The target is a DUF2867 domain-containing protein from Pseudomonadota: MLQRYRDMQGAYADCFAAWVERPVSAAEFIEAFYTTGLFKCERFVLFLIGRGCTDEDARALALGKAEAFAAWTVETRAEDQLLVCDFAKLTRSWLMAVPADGAGTRLYFGSAVVPRAKDRDGNPQPSASFRYLQPVHAFYARALLRAAARKLSRRDPAGG

The starting binder is a nanobody (VHH): QVQLVETGGGLVQAGGSLRLSCVASGGTFRIHSQGWFRQAPGKERDFVAGIDTDDGVTYYQDSVKGRFTISRDNAKNTVYLQMNSLKPEDTAVYYCKALVTDYSRGGKTYGVWGRGTLVTVSS

Computed backbone of the complex, before any changes:
Amino acid sequence: MLQRYRDMQGAYADCFAAWVERPVSAAEFIEAFYTTGLFKCERFVLFLIGRGCTDEDARALALGKAEAFAAWTVETRAEDQLLVCDFAKLTRSWLMAVPADGAGTRLYFGSAVVPRAKDRDGNPQPSASFRYLQPVHAFYARALLRAAARKLSRRDPAGG
Amino acid sequence: QVQLVETGGGLVQAGGSLRLSCVASGGTFRIHSQGWFRQAPGKERDFVAGIDTDDGVTYYQDSVKGRFTISRDNAKNTVYLQMNSLKPEDTAVYYCKALVTDYSRGGKTYGVWGRGTLVTVSS
Repeated sequence: MLQRYRDMQGAYADCFAAWVERPVSAAEFIEAFYTTGLFKCERFVLFLIGRGCTDEDARALALGKAEAFAAWTVETRAEDQLLVCDFAKLTRSWLMAVPADGAGTRLYFGSAVVPRAKDRDGNPQPSASFRYLQPVHAFYARALLRAAARKLSRRDPAGG
Repeated sequence: QVQLVETGGGLVQAGGSLRLSCVASGGTFRIHSQGWFRQAPGKERDFVAGIDTDDGVTYYQDSVKGRFTISRDNAKNTVYLQMNSLKPEDTAVYYCKALVTDYSRGGKTYGVWGRGTLVTVSS
């Protein structure tokens, strides 16, 4: 899903991975990702701007029962992954869960930013503000993924 | 159909205190987040203070930190704003906002605003 944006000239794309030592479905991962304490800080900011969301909204997104969540809409969905697009169609978030060695699961979180600016030679590139904030974004993206992985690791044999 | 009603506004001298209340009513519902905003004449509505009802975490605009306190009485579906050490620049209409899931409307989740209460701080 994210590959289209990785191949787009001037677009930013990243992808981070984590491991969980149990079977985890894409639905479980998506729900966990959007319900961590760290993401809930972002959800409060979303509330302030009129794009508030709940744990029930995150579950509906994860289960394929909703095509929108907070400030995002579903661009593409498959059994193992989700790609969402922001309101302005500027950024994408990609979530995927795949079986890995043994009973483990590899989790992926990726982002894309489409180019809205040009460099000195006229080639497409992301905006200057994004380019200056890229290290902060990368740190935050890794923190979000780690928080989701920790949440999934602490629980739950019964909830599966 | 969920409604928010603010009370407690009024005229107060600089350095004084007021407590605003915001009561939610209108069927069966759950509140997820609440906040206070204010709008001074000719300005856009600005965030003042907020609370996440699930974990109790509070948020404050820098200009009110240490002077204002947000709190909530879950049994009464009421959020409070205790405003101390008031300054003339705090003069505004204060609005309550909540994110609710309205079970009387099929579990629809939406934001709702109160009508506002005027706070005037004189020097």

The site runs from Lys40 to Glu56 of the target. Its helical portion offers the hydrophobic side chains of Cys41, Phe44, Phe47, Leu48 and Ile49 along with the charged Lys40, Arg43 and Glu56, while Gly50, Gly52, Cys53 and Thr54 lie in a loop. Residues are numbered sequentially along each chain, so the nanobody's numbers follow no antibody scheme.

Binding has not been measured, and every structure and outcome here is a computed prediction. Each mutant is built on the best design so far, the incumbent, and compared with it.

## Mutant 1: Q34V

The CDR1 swap Q34V comes out far ahead in the prediction. The starting nanobody cannot be placed reliably on the target, whereas the mutant settles with Val34 just grazing target Phe44 and Phe47. Such light contact hardly explains so large a gain; a compact hydrophobic residue may instead support the shape of the binding face better than the longer, polar glutamine. This mutant becomes the incumbent.

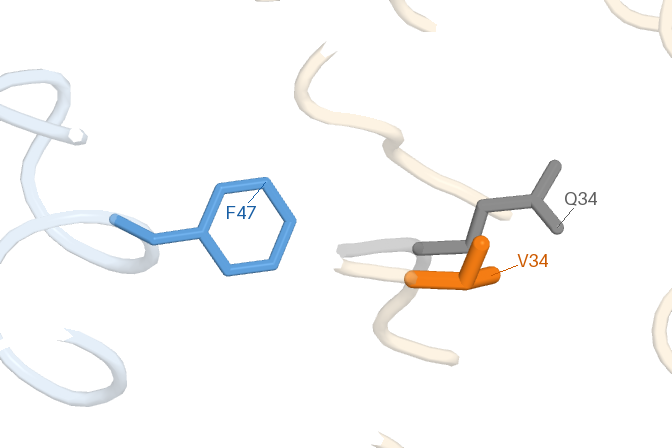
Q34V is shown with the old side chain in gray, the new one in orange and target Phe47 in blue. These views use one predicted model apiece and draw its polar contacts as dashes; the text follows the consensus of the predictions, so the two can differ.

## Mutant 2: K97Y and A98I

Together, K97Y and A98I in CDR3 are expected to hurt badly. In the incumbent, Lys97 lies against target Phe47 and hydrogen-bonds to its backbone, while Ala98 only brushes that residue. With both replaced by bulkier side chains, no dependable binding mode remains. Losing the lysine's hydrogen bond is a plausible cause, though either swap could contribute.

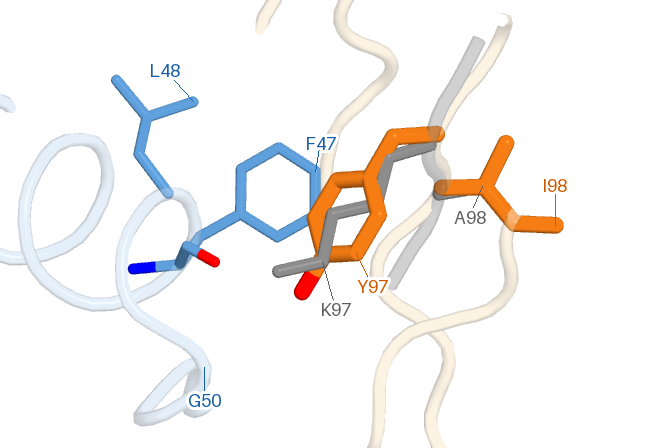
K97Y and A98I are overlaid on the incumbent's pose, beside target Phe47, Leu48 and Gly50.

## Mutant 3: L99F

L99F, also in CDR3, is strongly disfavored by the calculation. The binder's Leu99 nestles against target Phe47, Gly52 and Cys53, where the helix gives way to the loop. With phenylalanine, the nanobody's placement becomes uncertain. A branched aliphatic side chain may fit this corner better than a broad, rigid ring.

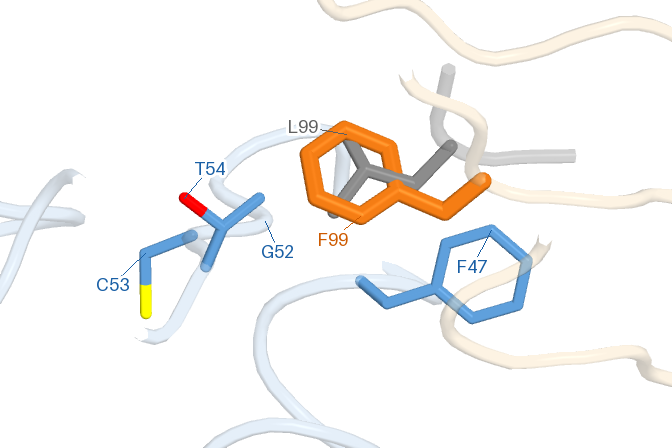
L99F is drawn with target Phe47, Gly52, Cys53 and Thr54.

## Mutant 4: S33L

The CDR1 swap S33L comes out behind in the prediction. Ser33 rests against target Phe44 and Phe47, and leucine does the same. A greasier side chain would seem a natural partner for aromatic rings, and the contacts do not explain the setback. The incumbent keeps its serine.

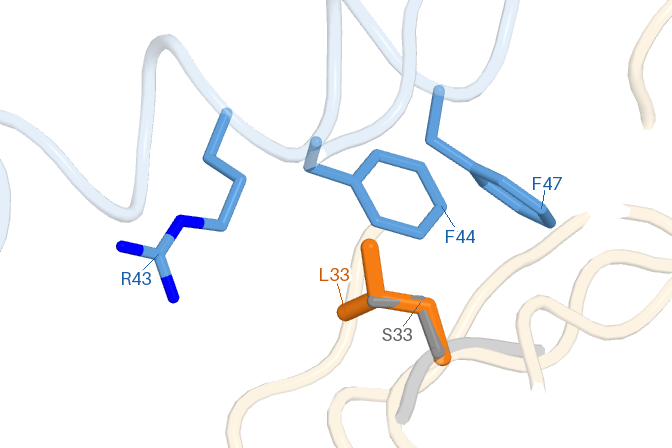
S33L appears beside target Arg43, Phe44 and Phe47.

## Mutant 5: V34F

Enlarging CDR1 position 34 with V34F is expected to reduce affinity. The ring only skims target Phe44 and Phe47, as valine does, and the binder's Leu99 loses its packing against target Cys53. The added bulk may disturb CDR3 while offering little in return, so Val34 stays.

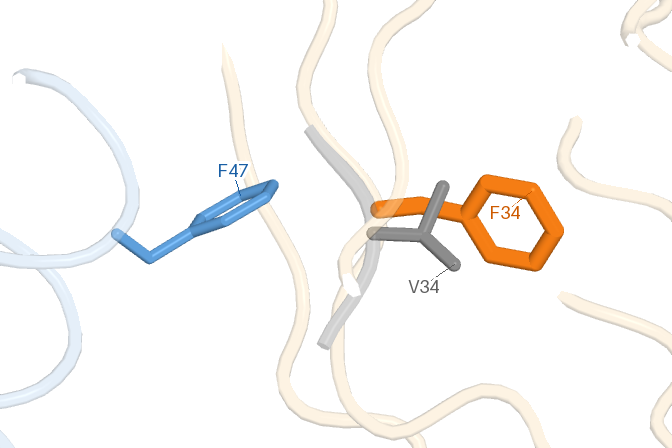
V34F is shown near target Phe47.

## Mutant 6: G111D

G111D, late in CDR3, is expected to enhance affinity. Gly111 has no consistent contact with the target, while aspartate just reaches target Phe47 and Gly50. No salt bridge appears to account for the gain. One possibility is that replacing a flexible glycine steadies the loop. Asp111 joins Val34 in the new incumbent.

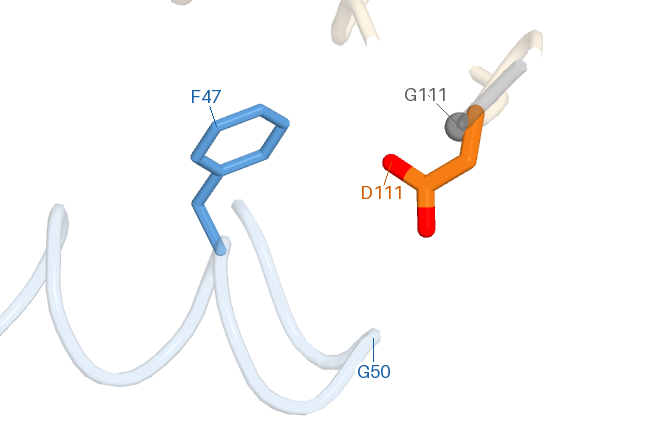
G111D is drawn with target Phe47 and Gly50.

## Mutant 7: H32S and K97V

Pairing H32S in CDR1 with K97V in CDR3 puts the mutant far behind in the prediction. In the incumbent, His32 leans on target Thr54, and Lys97 holds target Phe47 through packing and a hydrogen bond to its backbone. The mutant has no convincing docked arrangement. Both replacements are shorter, and valine's side chain cannot donate a hydrogen bond, but this pair does not separate their effects.

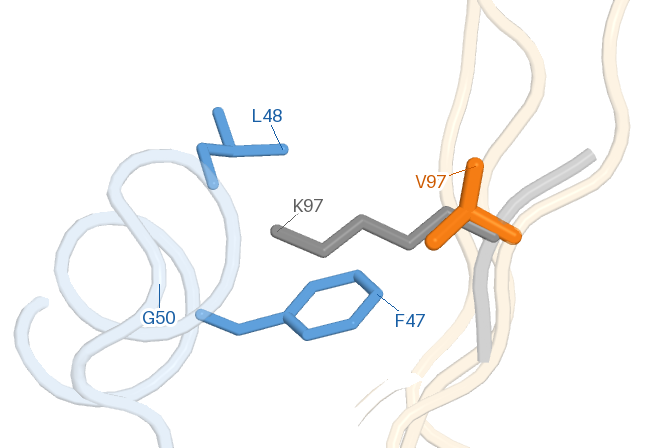
K97V is superimposed on the incumbent's pose, with target Phe47, Leu48 and Gly50.

## Mutant 8: D55G

The CDR2 swap D55G leaves the prediction essentially unchanged. The binder's Asp55 makes glancing contact with target Lys40, which glycine gives up. Meanwhile the neighboring binder residue Asp54 forms a salt bridge to that lysine, perhaps compensating. The swap is not carried forward.

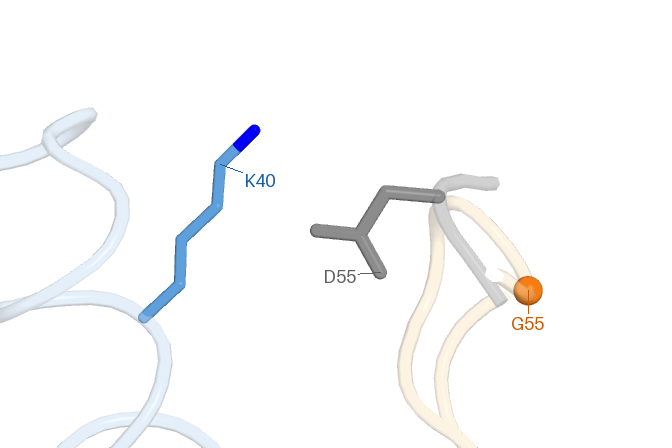
D55G is shown with target Lys40.

## Mutant 9: G35M

G35M in CDR1 is expected to reduce affinity sharply. Gly35 sits just within reach of target Phe47, and with methionine there the model finds no reliable complex. The space above this glycine is probably too shallow for a long side chain, even a flexible, hydrophobic one.

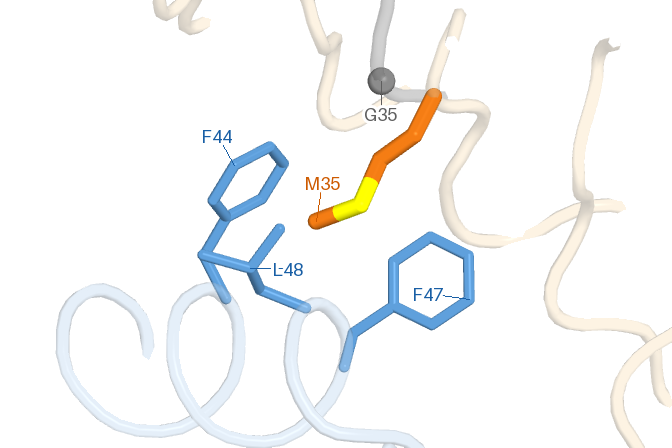
G35M appears with target Phe44, Phe47 and Leu48.

## Mutant 10: K97V

On its own, the CDR3 swap K97V is heavily disfavored by the calculation. Lys97 both packs against target Phe47 and hydrogen-bonds to its backbone, and with valine the nanobody no longer docks in a well-defined way. This swap is therefore sufficient for a loss like that of mutant 7. Lysine probably suits the position because it combines a long hydrocarbon stem with a donor at the tip.

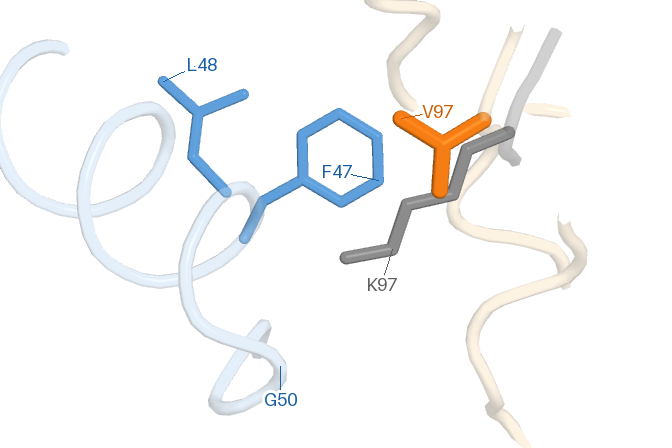
K97V is drawn beside target Phe47, Leu48 and Gly50.

## Mutant 11: Y59L and T101N

The combination of Y59L in CDR2 and T101N in CDR3 comes out far behind in the prediction. Leu59 keeps the tyrosine's contact with target Phe44, and Asn101 turns a faint touch on target Thr54 into a hydrogen bond. The binder's Leu99 also reaches that threonine, while its Tyr103 and Thr109 gain hydrogen bonds to target Glu56 and Asp57, respectively. These gains leave the loss unexplained, a reminder that more contacts need not mean a better design.

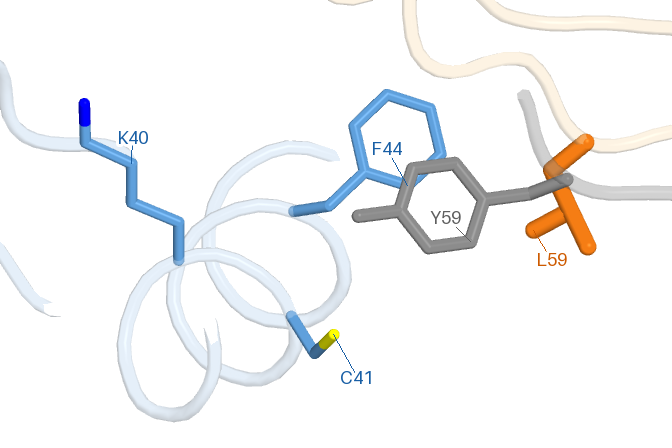
Y59L is shown with target Lys40, Cys41 and Phe44.

## Mutant 12: G50S

G50S in CDR2 is expected to hurt considerably. The binder's Gly50 lies at the edge of target Phe44. Serine grazes both that ring and target Phe47, but the binder's Ser33 stops packing against Phe44. Even a small polar side chain here may crowd the aromatic patch and loosen the fit nearby.

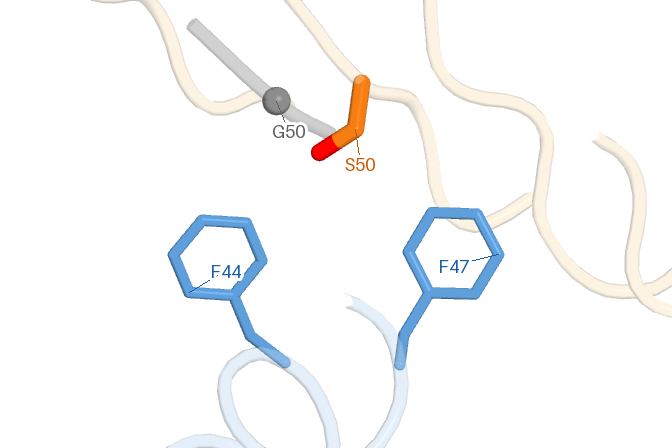
G50S appears next to target Phe44 and Phe47.

## Mutant 13: Y59R and L99F

The calculation disfavors Y59R in CDR2 combined with L99F in CDR3. Arg59 still lies against target Phe44, and Phe99 adds target Thr54 to the leucine's contacts with Phe47, Gly52 and Cys53. However, the binder's Ser33 loses its packing with target Phe44. A ring at position 99 can thus be accommodated in this background, possibly at a cost to the fit elsewhere, though neither swap can be singled out.

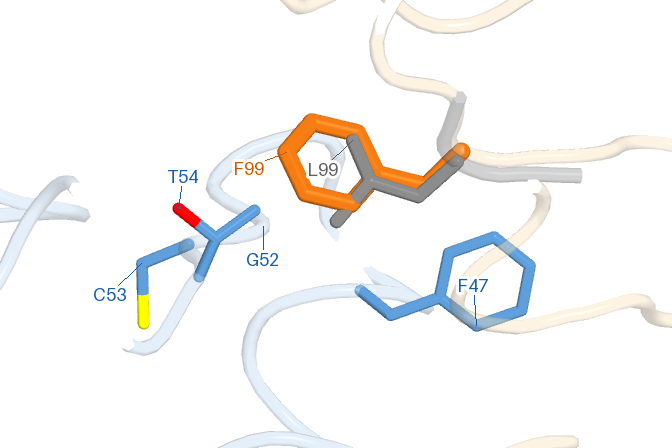
L99F is pictured with target Phe47, Gly52, Cys53 and Thr54.

## Mutant 14: Y59F

Removing a hydroxyl from CDR2 with Y59F is expected to reduce affinity. Phenylalanine retains the contact with target Phe44 and adds target Cys41. Nearby, the binder's Asp55 gains a salt bridge to target Lys40, while the binder's Asp54 comes close to the target's own Asp55. Repulsion between those like charges may outweigh the gains.

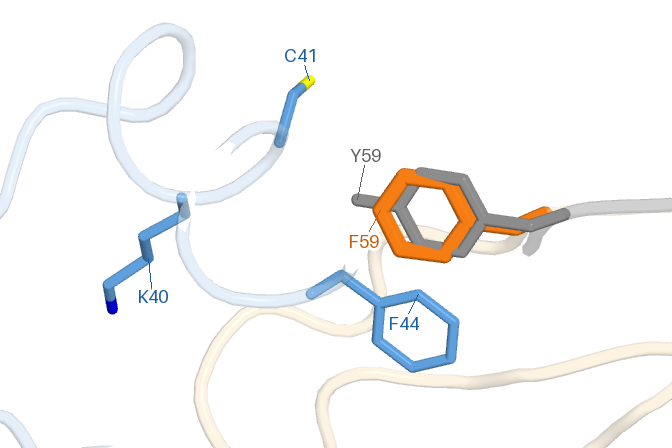
Y59F is drawn beside target Lys40, Cys41 and Phe44.

## Mutant 15: H32P and G50V

With H32P in CDR1 and G50V in CDR2, the mutant falls far behind in the prediction. The incumbent's His32 rests on target Thr54 and its Gly50 brushes target Phe44, but the mutant cannot be positioned with confidence. Proline may distort CDR1, and valine adds bulk where even serine is disfavored. Either could be responsible.

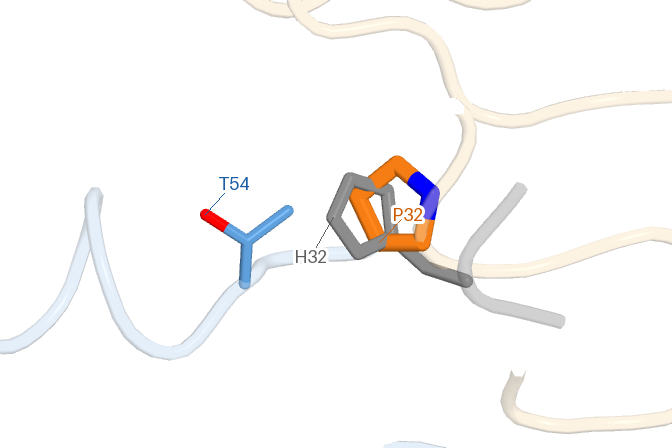
H32P is shown near target Thr54.

## Mutant 16: S33L and G35A

Made together in CDR1, S33L and G35A are favored by the calculation. Leu33 covers target Phe44 and Phe47, as serine did, while Ala35 turns glycine's marginal contact with Phe47 into real packing. A methyl group plausibly fills a gap too small for methionine.

S33L alone came out behind on an earlier incumbent, and G35A is untested alone, so the gain belongs to the pair. Both swaps are carried forward with Val34 and Asp111.

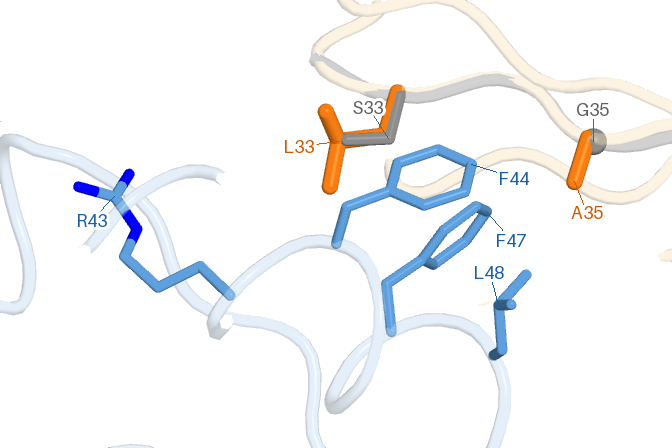
S33L and G35A appear with target Arg43, Phe44, Phe47 and Leu48.

## Mutant 17: Y59L

As a single swap in CDR2, Y59L is expected to reduce affinity greatly. In this incumbent Tyr59 spans target Cys41 and Phe44, whereas leucine reaches only Phe44. The binder's framework residue Phe47 also loses its hold on target Phe44. The broad tyrosine ring seems to organize packing here in a way leucine cannot, which may also bear on mutant 11.

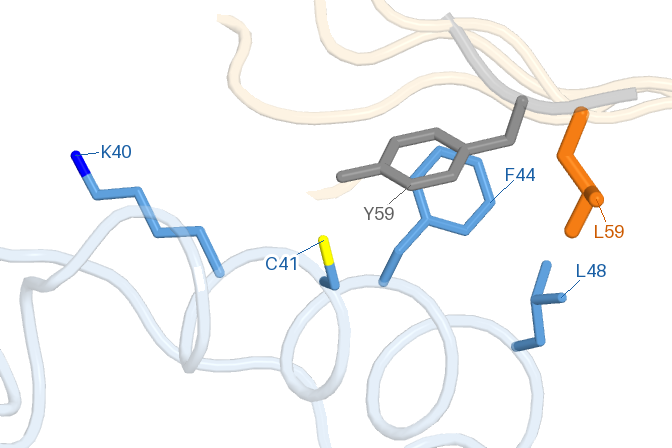
Y59L is drawn with target Lys40, Cys41, Phe44 and Leu48.

## Mutant 18: R30Y and G50M

R30Y in CDR1 plus G50M in CDR2 is strongly disfavored by the calculation. The incumbent's Arg30 forms a salt bridge with target Glu56, and its Gly50 lightly touches target Phe44. The mutant has no trustworthy placement on the target. Tyrosine removes the positive charge and methionine may overfill a tight spot, but their shares in the loss are unknown.

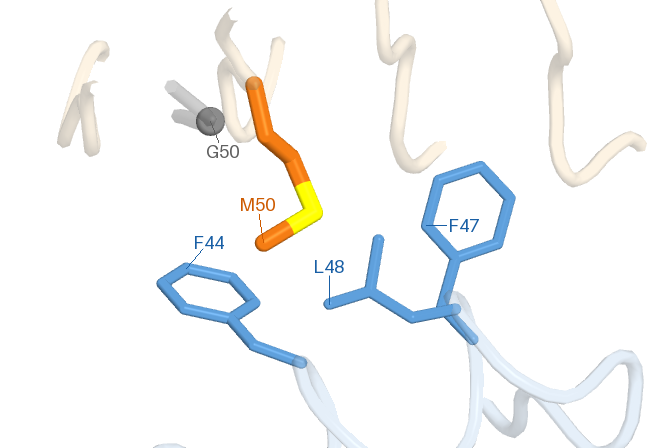
G50M is shown beside target Phe44, Phe47 and Leu48.

## The resulting design

The best design overall is mutant 16, which carries S33L, Q34V, G35A and G111D. It comes out far ahead of the start in the prediction, with a confidently modelled interface.

Its sequence is: QVQLVETGGGLVQAGGSLRLSCVASGGTFRIHLVAWFRQAPGKERDFVAGIDTDDGVTYYQDSVKGRFTISRDNAKNTVYLQMNSLKPEDTAVYYCKALVTDYSRGGKTYDVWGRGTLVTVSS

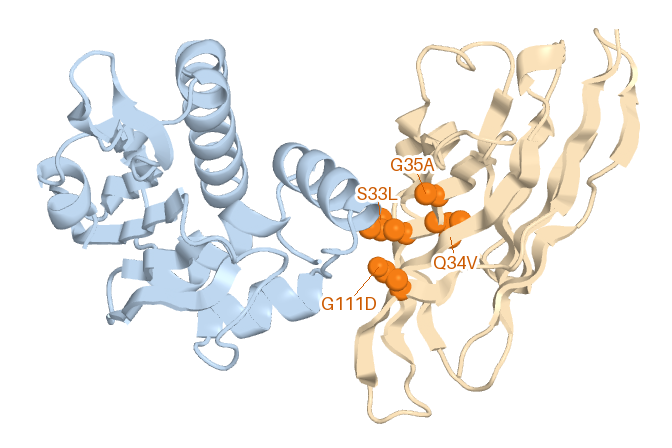
The whole complex is shown with the target in pale blue, the binder in pale orange and the side chains that differ from the start as orange spheres.

## What this target wants from a binder

The predictions favor a closely fitted hydrophobic surface over target Phe44, Phe47 and Leu48. The binder's Leu33 covers both rings, and its Ala35 meets Phe47. From the binder's framework, Phe37 contacts target Leu48, and Phe47 contacts target Phe44 and Leu48. Tyrosine is preferred at binder position 59, against target Cys41 and Phe44, and leucine at position 99, against target Phe47, Gly52 and Cys53.

Among the binder's polar residues, Lys97 has the clearest support: its long side chain lies along target Phe47 and hydrogen-bonds to the backbone of Phe47 and Leu48. The binder's Arg30 pairs with target Glu56 and its His32 rests on target Thr54, although neither is tested alone. At the margins of the contact, the calculation prefers a compact valine at binder position 34 and aspartate over glycine at 111.

The predictions argue against replacing the binder's Lys97 or Tyr59, and against phenylalanine at 34 or 99, methionine at 35 or a side chain at 50. Added hydrophobic bulk is favored only where it appears to fit, as with leucine at 33 accompanied by a small alanine at 35.